User: The target is a WLM domain-containing protein from Mortierellaceae, possibly just one domain of it.

Target sequence: MSSTSSSLDLVSNFTCLTSKDNREEAMRLLKKVATMVRPIMKAHNWKVTTLAEFLTPGLLGMNTNRGWKIQLCLRYHNDENRFLPWEDILGTMLHELAHNIRGPHDAVFYKALDDLNDEYDKIVASGYTGEGFDAVGWCTGGDFGDEWD

Starting antibody Fv: VH: QVQLVQSGAEVKETGESLNISCKVSGNSSTDNDVSWVRQMPGNGLEWMGRIHIDASKTNYRPSFQGHVTISADKSTSTAYLQWRSLKASDTAMYYCARDGIVENDEGNSVEGVDIWGQGTMVTVSS VL: EIVMTQSPLTLPVTPGAPASISCRSSQSLLASEDVSILDWYLQKPGQSPQLLIYLASLRLSGVPDRFSGSGSGTDFTLKISRVEAEDVGVYYCMQDIDGIDFGQGTRLEIK

The two are predicted to dock like this:
């Protein structure tokens, strides 16, 4: 049923690692990422076919064929029951979206990444919390006084 | 548990149309992202393009764009590779392949192309 | 599109001897400082390709430890420490960072 748009409409599919525990939280994090970057993706006319979880040493993200599949590390390699800080996960997503503009990590890439970071900062500063999530942020467990990243 | 079952071998003549299929079956945590790969007799593997069955999005190798059509039927989880008019140079083995969860003994996991169909041999006589 | 060049194209090996296959890409396959998106496949005679190594150096679970991958950026190597009869087939490197490109294949033979 496609009678209404959702904050997740720019990402067609979400997958997490079925061999790992806490898969509901992994899925929630992927959907939160998609929600929070949606204004940026819409502004750039970007879509992602699949946003997926992965876990390998030395790699936090990868972007296959400019958004065909973006894979994000959500967990610590040495402690796969612990999720990375939200800011790191979101930062990795912005890094991978910059690859839609420039593949090599050169000056053009870093300019694109700086621009995306600025766009994100403006979005958060305007009070955007994402349509697909209740407006409760997670910075650390049990501290709701520091709600936003 | 995920299997790719391809349609049977084909013997055709130049100028005929053809539609071969790749059915994805089994339970999976990954998406239905299916590639078509050509292997001409005595030659290596050549990626032709891919389709995400559920999103109905396609991604072609430029040299195959317009020469074949990749499509899917979401209700049956089946991908198709189609020719409007076969050439003798289309004689080849055609594989479909799909992303799966790829993992080593240390639990390092990624989605990558790991699941292959059995192949469909297409022979086109001139 | 990325040109993937393998060498040698045919590799005759005495049983039990080591083997080494090179793959070079026309563009960097780096996804991070140290991780390259390069996979190795084996196609045994009459069979579909099967994955051996992913992300240049990670061995798929169930693949014997005599297989190892190394390299980064544009230059990669697959090594077999002790070739067995069951290792006969064609080896392909593959990239999926910008579409999919295979190397032309290296045919391993027992001599």

Where is the site?

Expert: It spans strand residues such as M62, W68 and Q71, and loops including L17–K20 and F54–L59. Numbering is sequential along each chain; binder residues carry VH or VL, and unlabelled ones are the target's. Every structure and effect on binding here comes from computation, not experiment.

User: Round 1 is VH D31L+S109P. VH D31 touches N13 and T50; VH S109 contacts L17 and pairs backbones with L55. Is this variant predicted to bind worse?

Expert: Yes, far worse, with no reliable pose. Proline lacks a backbone NH and leucine cannot hydrogen-bond to T50, so either could be responsible.

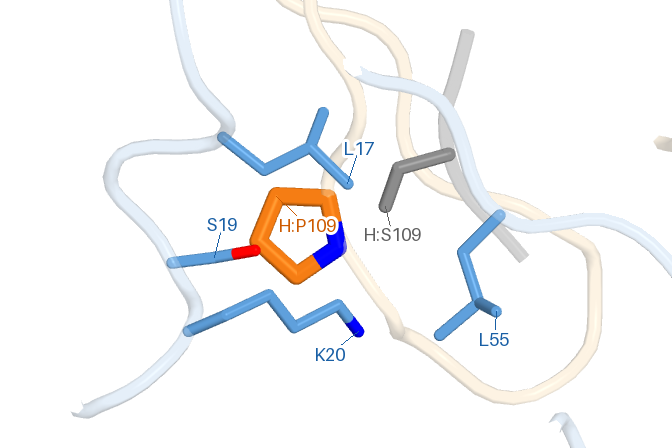
VH S109P overlaid on the earlier pose near L17 and L55, with the old side chain gray, the new orange and the target blue. In every panel, a dashed line is a polar contact in that particular model; the text follows the consensus of the predictions, so the two can differ.

User: Round 2 is VH K57L + VL I37M+G99I. These positions contact S12 and W68, M62, and N65, respectively. Does predicted affinity go up or down?

Expert: Neither, it seems, so the start remains the running best. The W68 and M62 packing survives, while the S12 and N65 hydrogen bonds go, suggesting they are dispensable here.

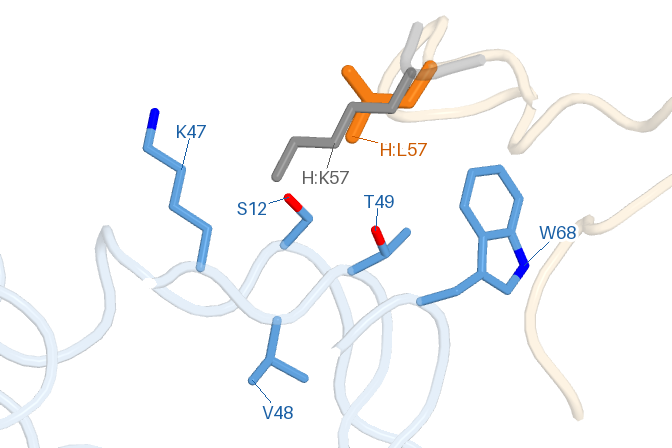
VH K57L beside S12 and W68.

User: Round 3 is VH K57N+N59D+S109D + VL D96N. Of the newly edited positions, VH N59 contacts N65 and W68, and VL D96 grazes T64 and N65. True or false: predicted binding falls below the running best.

Expert: True, it binds less well in the model. VH N57 hydrogen-bonds to T49 and VH D59 keeps its contacts, but VH D109 trades L17 and L55 for S19, possibly loosening CDR-H3.

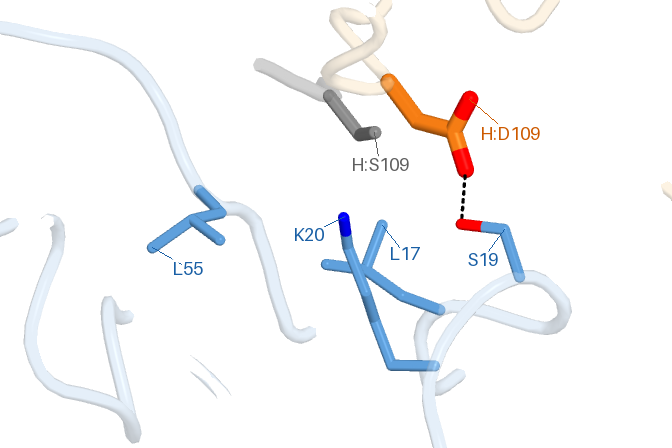
VH S109D among L17, S19 and L55.

User: Round 4 is VH R50I+N59Q, both at residues lying against W68. Would you expect a destabilised complex?

Expert: Yes, likely severely, and no dependable pose emerges. Changing two neighbours together may spoil the fit around the tryptophan.

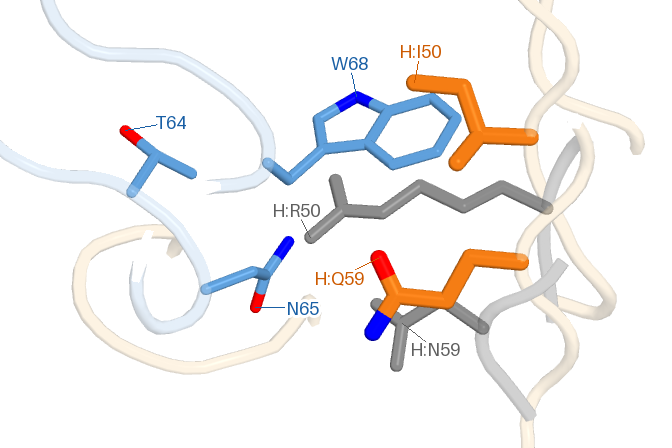
VH R50I+N59Q near N65 and W68.

User: Round 5 is VH H52F+N108L+S109N. VH H52 touches N13, T49 and W68; VH N108 touches T56, P57 and H77. Determine whether predicted binding rises.

Expert: No, it falls steeply, leaving the pose uncertain. Phenylalanine and leucine cannot replace the hydrogen bonds to N13 and H77, though VH S109N could also be responsible.

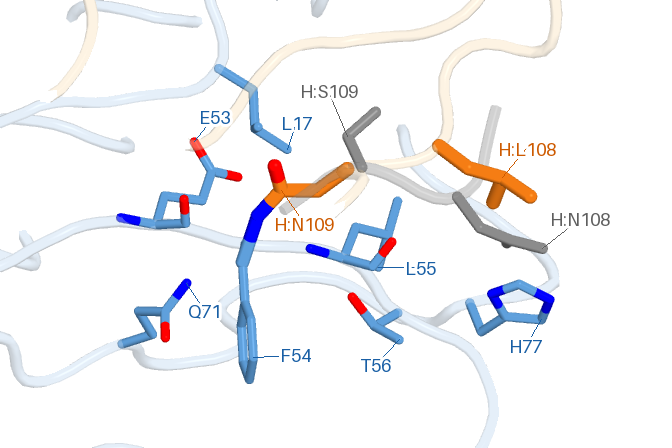
VH N108L+S109N near L55, T56 and H77.

User: Round 6 is VH D31N+I101E+V110W. VH I101 rests on L17, and VH V110 on F54. Does the model favour or disfavour this?

Expert: It favours binding, making this the running best. VH W110 spreads across F54, L59, M62 and Q71, plausibly filling a largely hydrophobic patch that valine only partly covers. VH E101 keeps L17 and hydrogen-bonds to the backbones and hydroxyls of T18 and S19. VH N31 retains only glancing contacts. Either CDR-H3 edit could explain the gain.

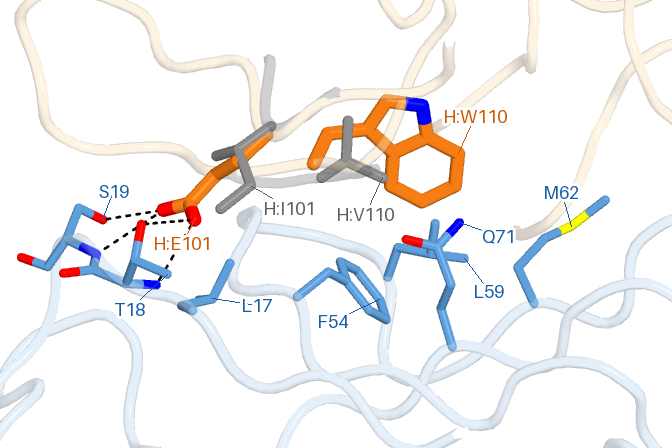
VH I101E+V110W with T18, S19, F54, L59 and M62.

User: Round 7 is VH G107L+S109L + VL A31Q+D96A. The VH G107 backbone bonds to K20, VH S109 now also bonds to T56, and VL A31 touches L59. Is predicted binding worse?

Expert: Yes, much worse, without a trustworthy pose. Two leucines may distort a loop that binds through its backbone, although the VL edits could contribute.

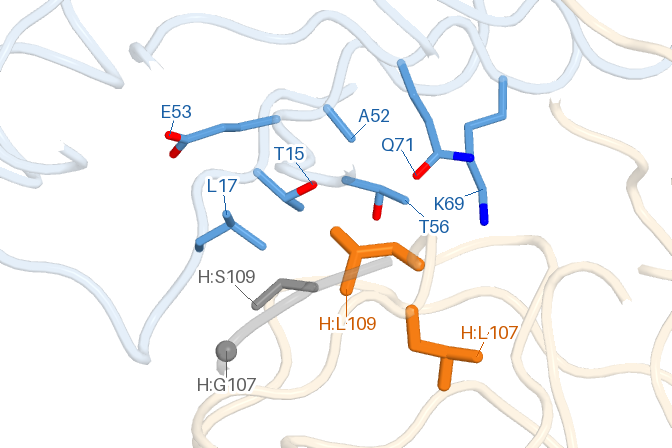
VH G107L+S109L overlaid on the earlier pose near L17 and T56.

User: Round 8 is VH N108S+W110A. VH N108 now touches P57, and VH W110 covers the F54 patch. Which way does predicted affinity move?

Expert: Down. VH A110 reaches only F54, and VH S108 merely skims its neighbours. Uncovering L59, M62 and Q71 is the likelier cause.

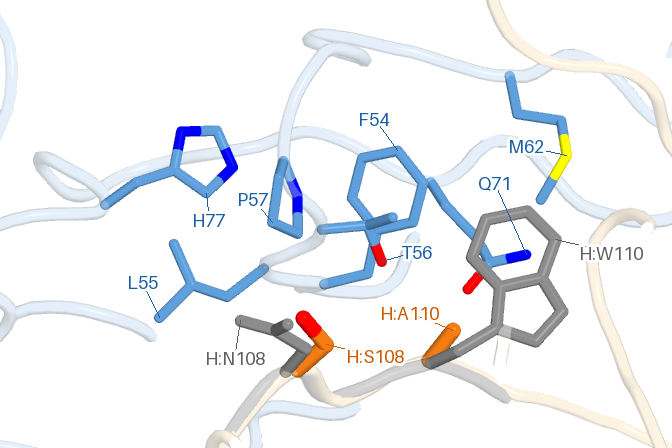
VH N108S+W110A with F54, P57 and M62.

User: Round 9 is VH K57R + VL G99D. VH K57 contacts S12, T49 and W68; VL G99 now just brushes N65. True or false: predicted binding weakens.

Expert: False; it binds better in the model and becomes the running best. VH R57 hydrogen-bonds to both S12 and T49, despite the like charge of nearby K47. VL D99 still only brushes N65, but VL D98 gains a backbone bond there. Either added bond may help.

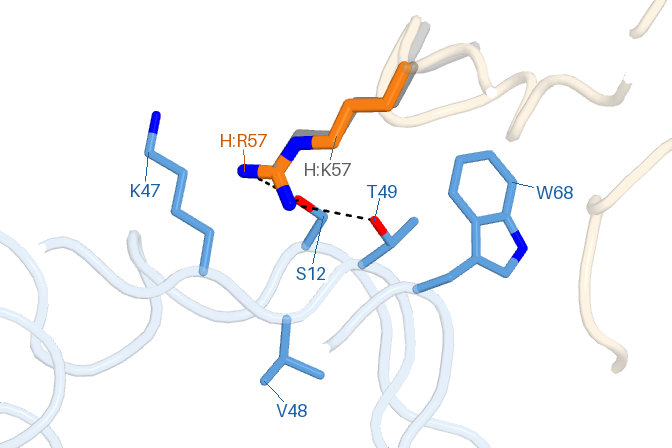
VH K57R near S12, K47 and T49.

User: Round 10 is VH S109D + VL L58V+D99E. VH S109 holds L17, L55 and T56; the VL residues graze T56 and N65. Would you expect destabilisation?

Expert: Yes, likely a large one. VH D109 keeps its contacts and adds a K20 salt bridge, but VH E101 loses S19, VH R57 loses its T49 bond, and both edited VL residues disengage. A new salt bridge may not repay disruption elsewhere.

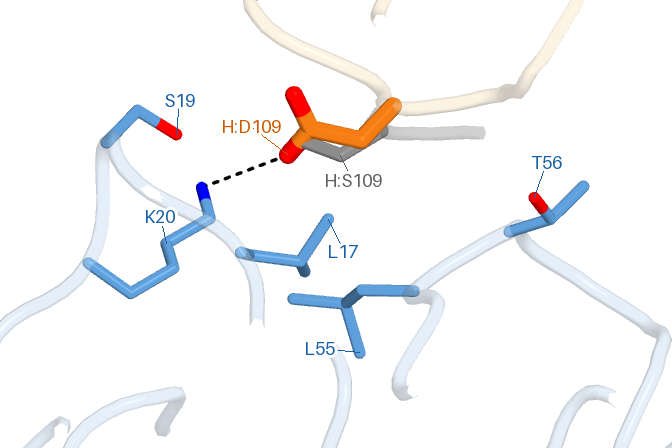
VH S109D with L17, K20 and L55.

User: Round 11 is VL D98M+D99P. VL D98 hydrogen-bonds to N65, which VL D99 brushes. Does predicted binding rise?

Expert: No, it falls. VL P99 packs against N65, but VL M98 loses contact. Nonpolar packing seems a poor substitute for hydrogen bonds to this asparagine.

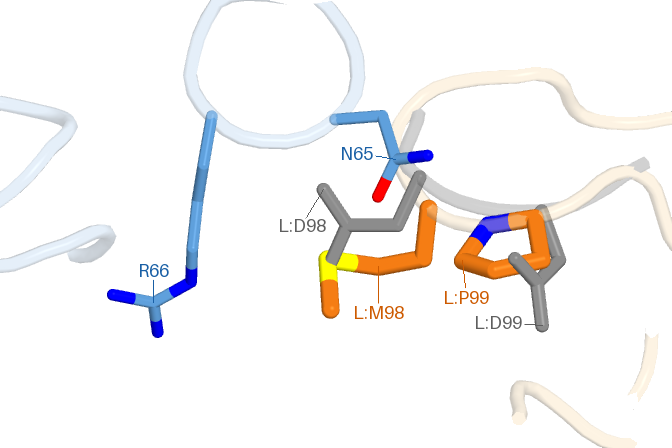
VL D98M+D99P beside N65 and R66.

User: Round 12 is VH D99S+N108S+G112T + VL D96E. VH D99 salt-bridges K69, VH N108 touches P57, VH G112 has no steady contact, and VL D96 grazes T64. Comment on whether the model favours this.

Expert: It favours binding, and this becomes the running best. The salt bridge goes, and the new residues touch the target lightly at most. N65 switches partners to VH R50 and VL D99, but the contacts don't clearly explain the gain. Since VH N108S appears here too, suspicion for round 8 falls further on VH W110A.

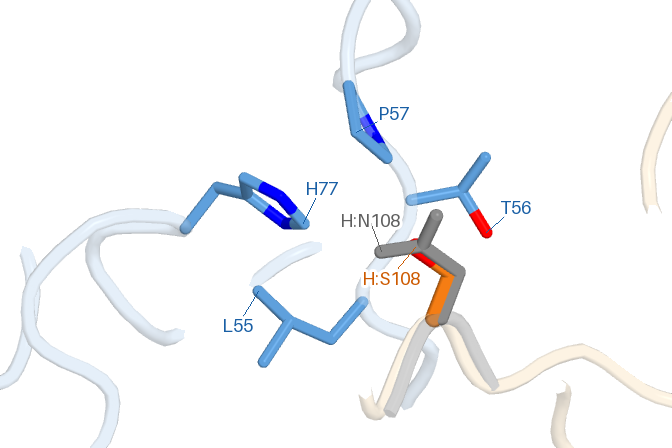
VH N108S near T56, P57 and H77.

User: Round 13 is VH A55L+R57L + VL S32L. VH A55 skims S12 and T49, VH R57 bonds to T49, and VL S32 to the G58 backbone. Is predicted binding worse?

Expert: Yes, far worse. The leucines meet S12, W68 and H95, respectively, but both hydrogen bonds vanish. Leucine at VH 57 is tolerated in round 2, so the other edits, or losing arginine specifically, may matter.

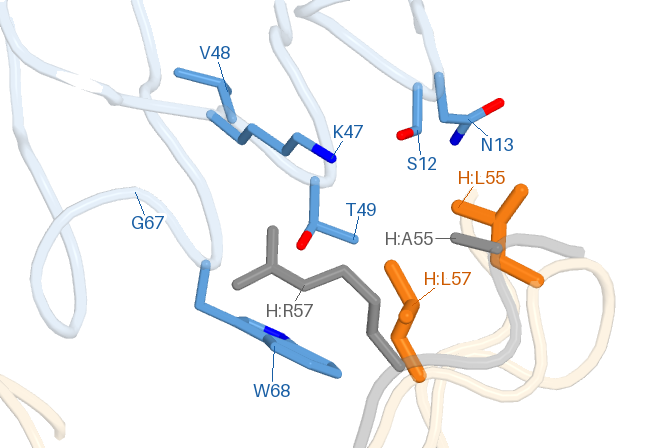
VH A55L+R57L near S12, T49 and W68.

User: Round 14 is VH N31E+N59R+G107T + VL D99E. VH N31 grazes T15, T50 and K69; the others contact W68, K20 and N65, respectively. Is predicted affinity up or down?

Expert: Sharply down, with no reliable pose. VH 107 may need glycine's flexibility, as round 7 also hints, but four edits obscure the cause.

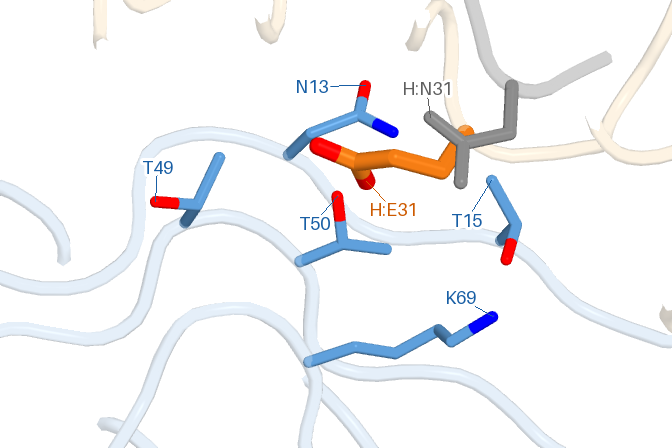
VH N31E overlaid on the earlier pose near T15, T50 and K69.

User: Round 15 is VH E101N+S109A + VL E96F. VH E101 grips L17–S19, VH S109 holds L17, L55 and T56, and VL E96 skims M62, T64 and K69. True or false: predicted binding drops.

Expert: True, greatly, and the pose is unresolved. Shorter, neutral asparagine may fail to sustain the T18 and S19 bonds, though neither other edit is cleared.

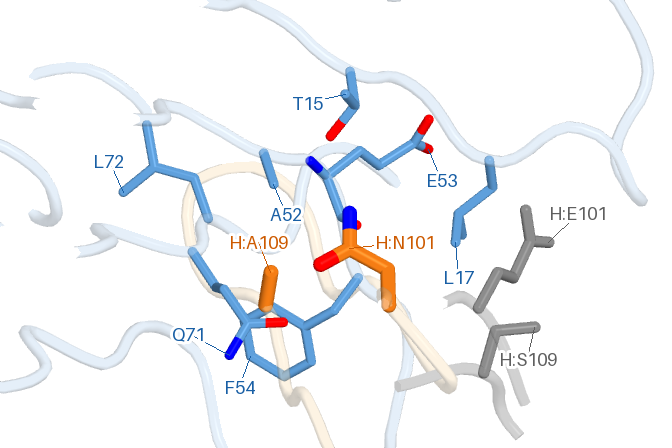
VH E101N+S109A overlaid on the earlier pose near L17 and F54.

User: Round 16 is VH D33L+R57S+S108I. VH D33 hydrogen-bonds to W68, VH R57 to T49, and VH S108 skims L55–P57 and H77. Would you expect destabilisation?

Expert: Yes, likely substantial. VH L33 and VH S57 touch W68 and VH I108 meets T56 and P57, but both hydrogen bonds go, along with VH E103's K20 salt bridge and VH S109's L55 pairing. Packing probably cannot offset those losses.

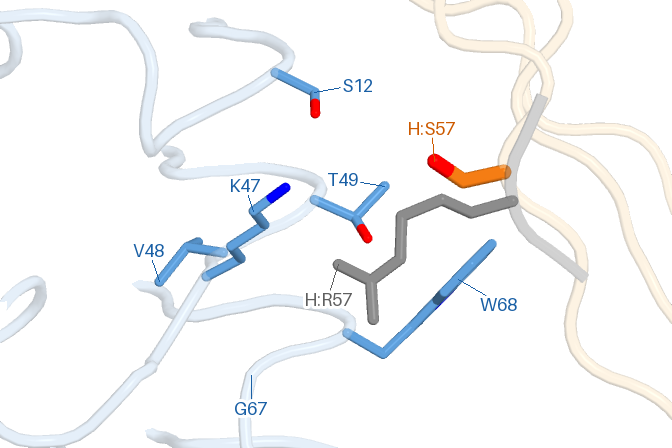
VH R57S near T49 and W68.

User: Which design is best overall?

Expert: The round 12 design, predicted to bind far better than the start, with a confidently modelled interface. It carries VH D31N+K57R+D99S+I101E+N108S+V110W+G112T + VL D96E+G99D.

Final sequence: VH: QVQLVQSGAEVKETGESLNISCKVSGNSSTNNDVSWVRQMPGNGLEWMGRIHIDASRTNYRPSFQGHVTISADKSTSTAYLQWRSLKASDTAMYYCARSGEVENDEGSSWETVDIWGQGTMVTVSS VL: EIVMTQSPLTLPVTPGAPASISCRSSQSLLASEDVSILDWYLQKPGQSPQLLIYLASLRLSGVPDRFSGSGSGTDFTLKISRVEAEDVGVYYCMQEIDDIDFGQGTRLEIK

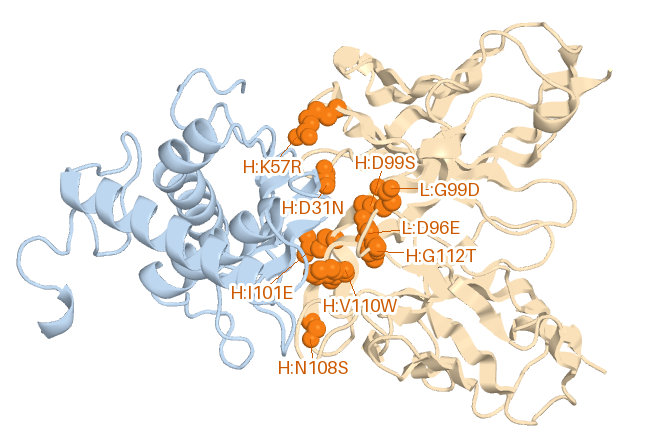
The final complex, target pale blue and binder pale orange, with changed side chains as orange spheres.

User: What does this target want from a binder?

Expert: The predictions favour a large aromatic at VH 110 over F54, L59 and M62, and glutamate at VH 101 for T18 and S19. They favour keeping VH G107 and VH S109 for backbone bonds, and VH E103 for K20. Around W68 and T49, they favour polar residues that also pack: VH D33, VH R50, VH H52, VH R57 and VH N59. VL A31, VL V35, VL I37 and VL I97 supply nonpolar contact with L59 and M62, while N65 suits hydrogen-bonding partners such as VL D99.

Avoid shrinking VH W110, replacing VH G107 or VH S109, or broadly trading hydrogen bonds for hydrophobic bulk. No edit is tested alone, so each preference remains an inference.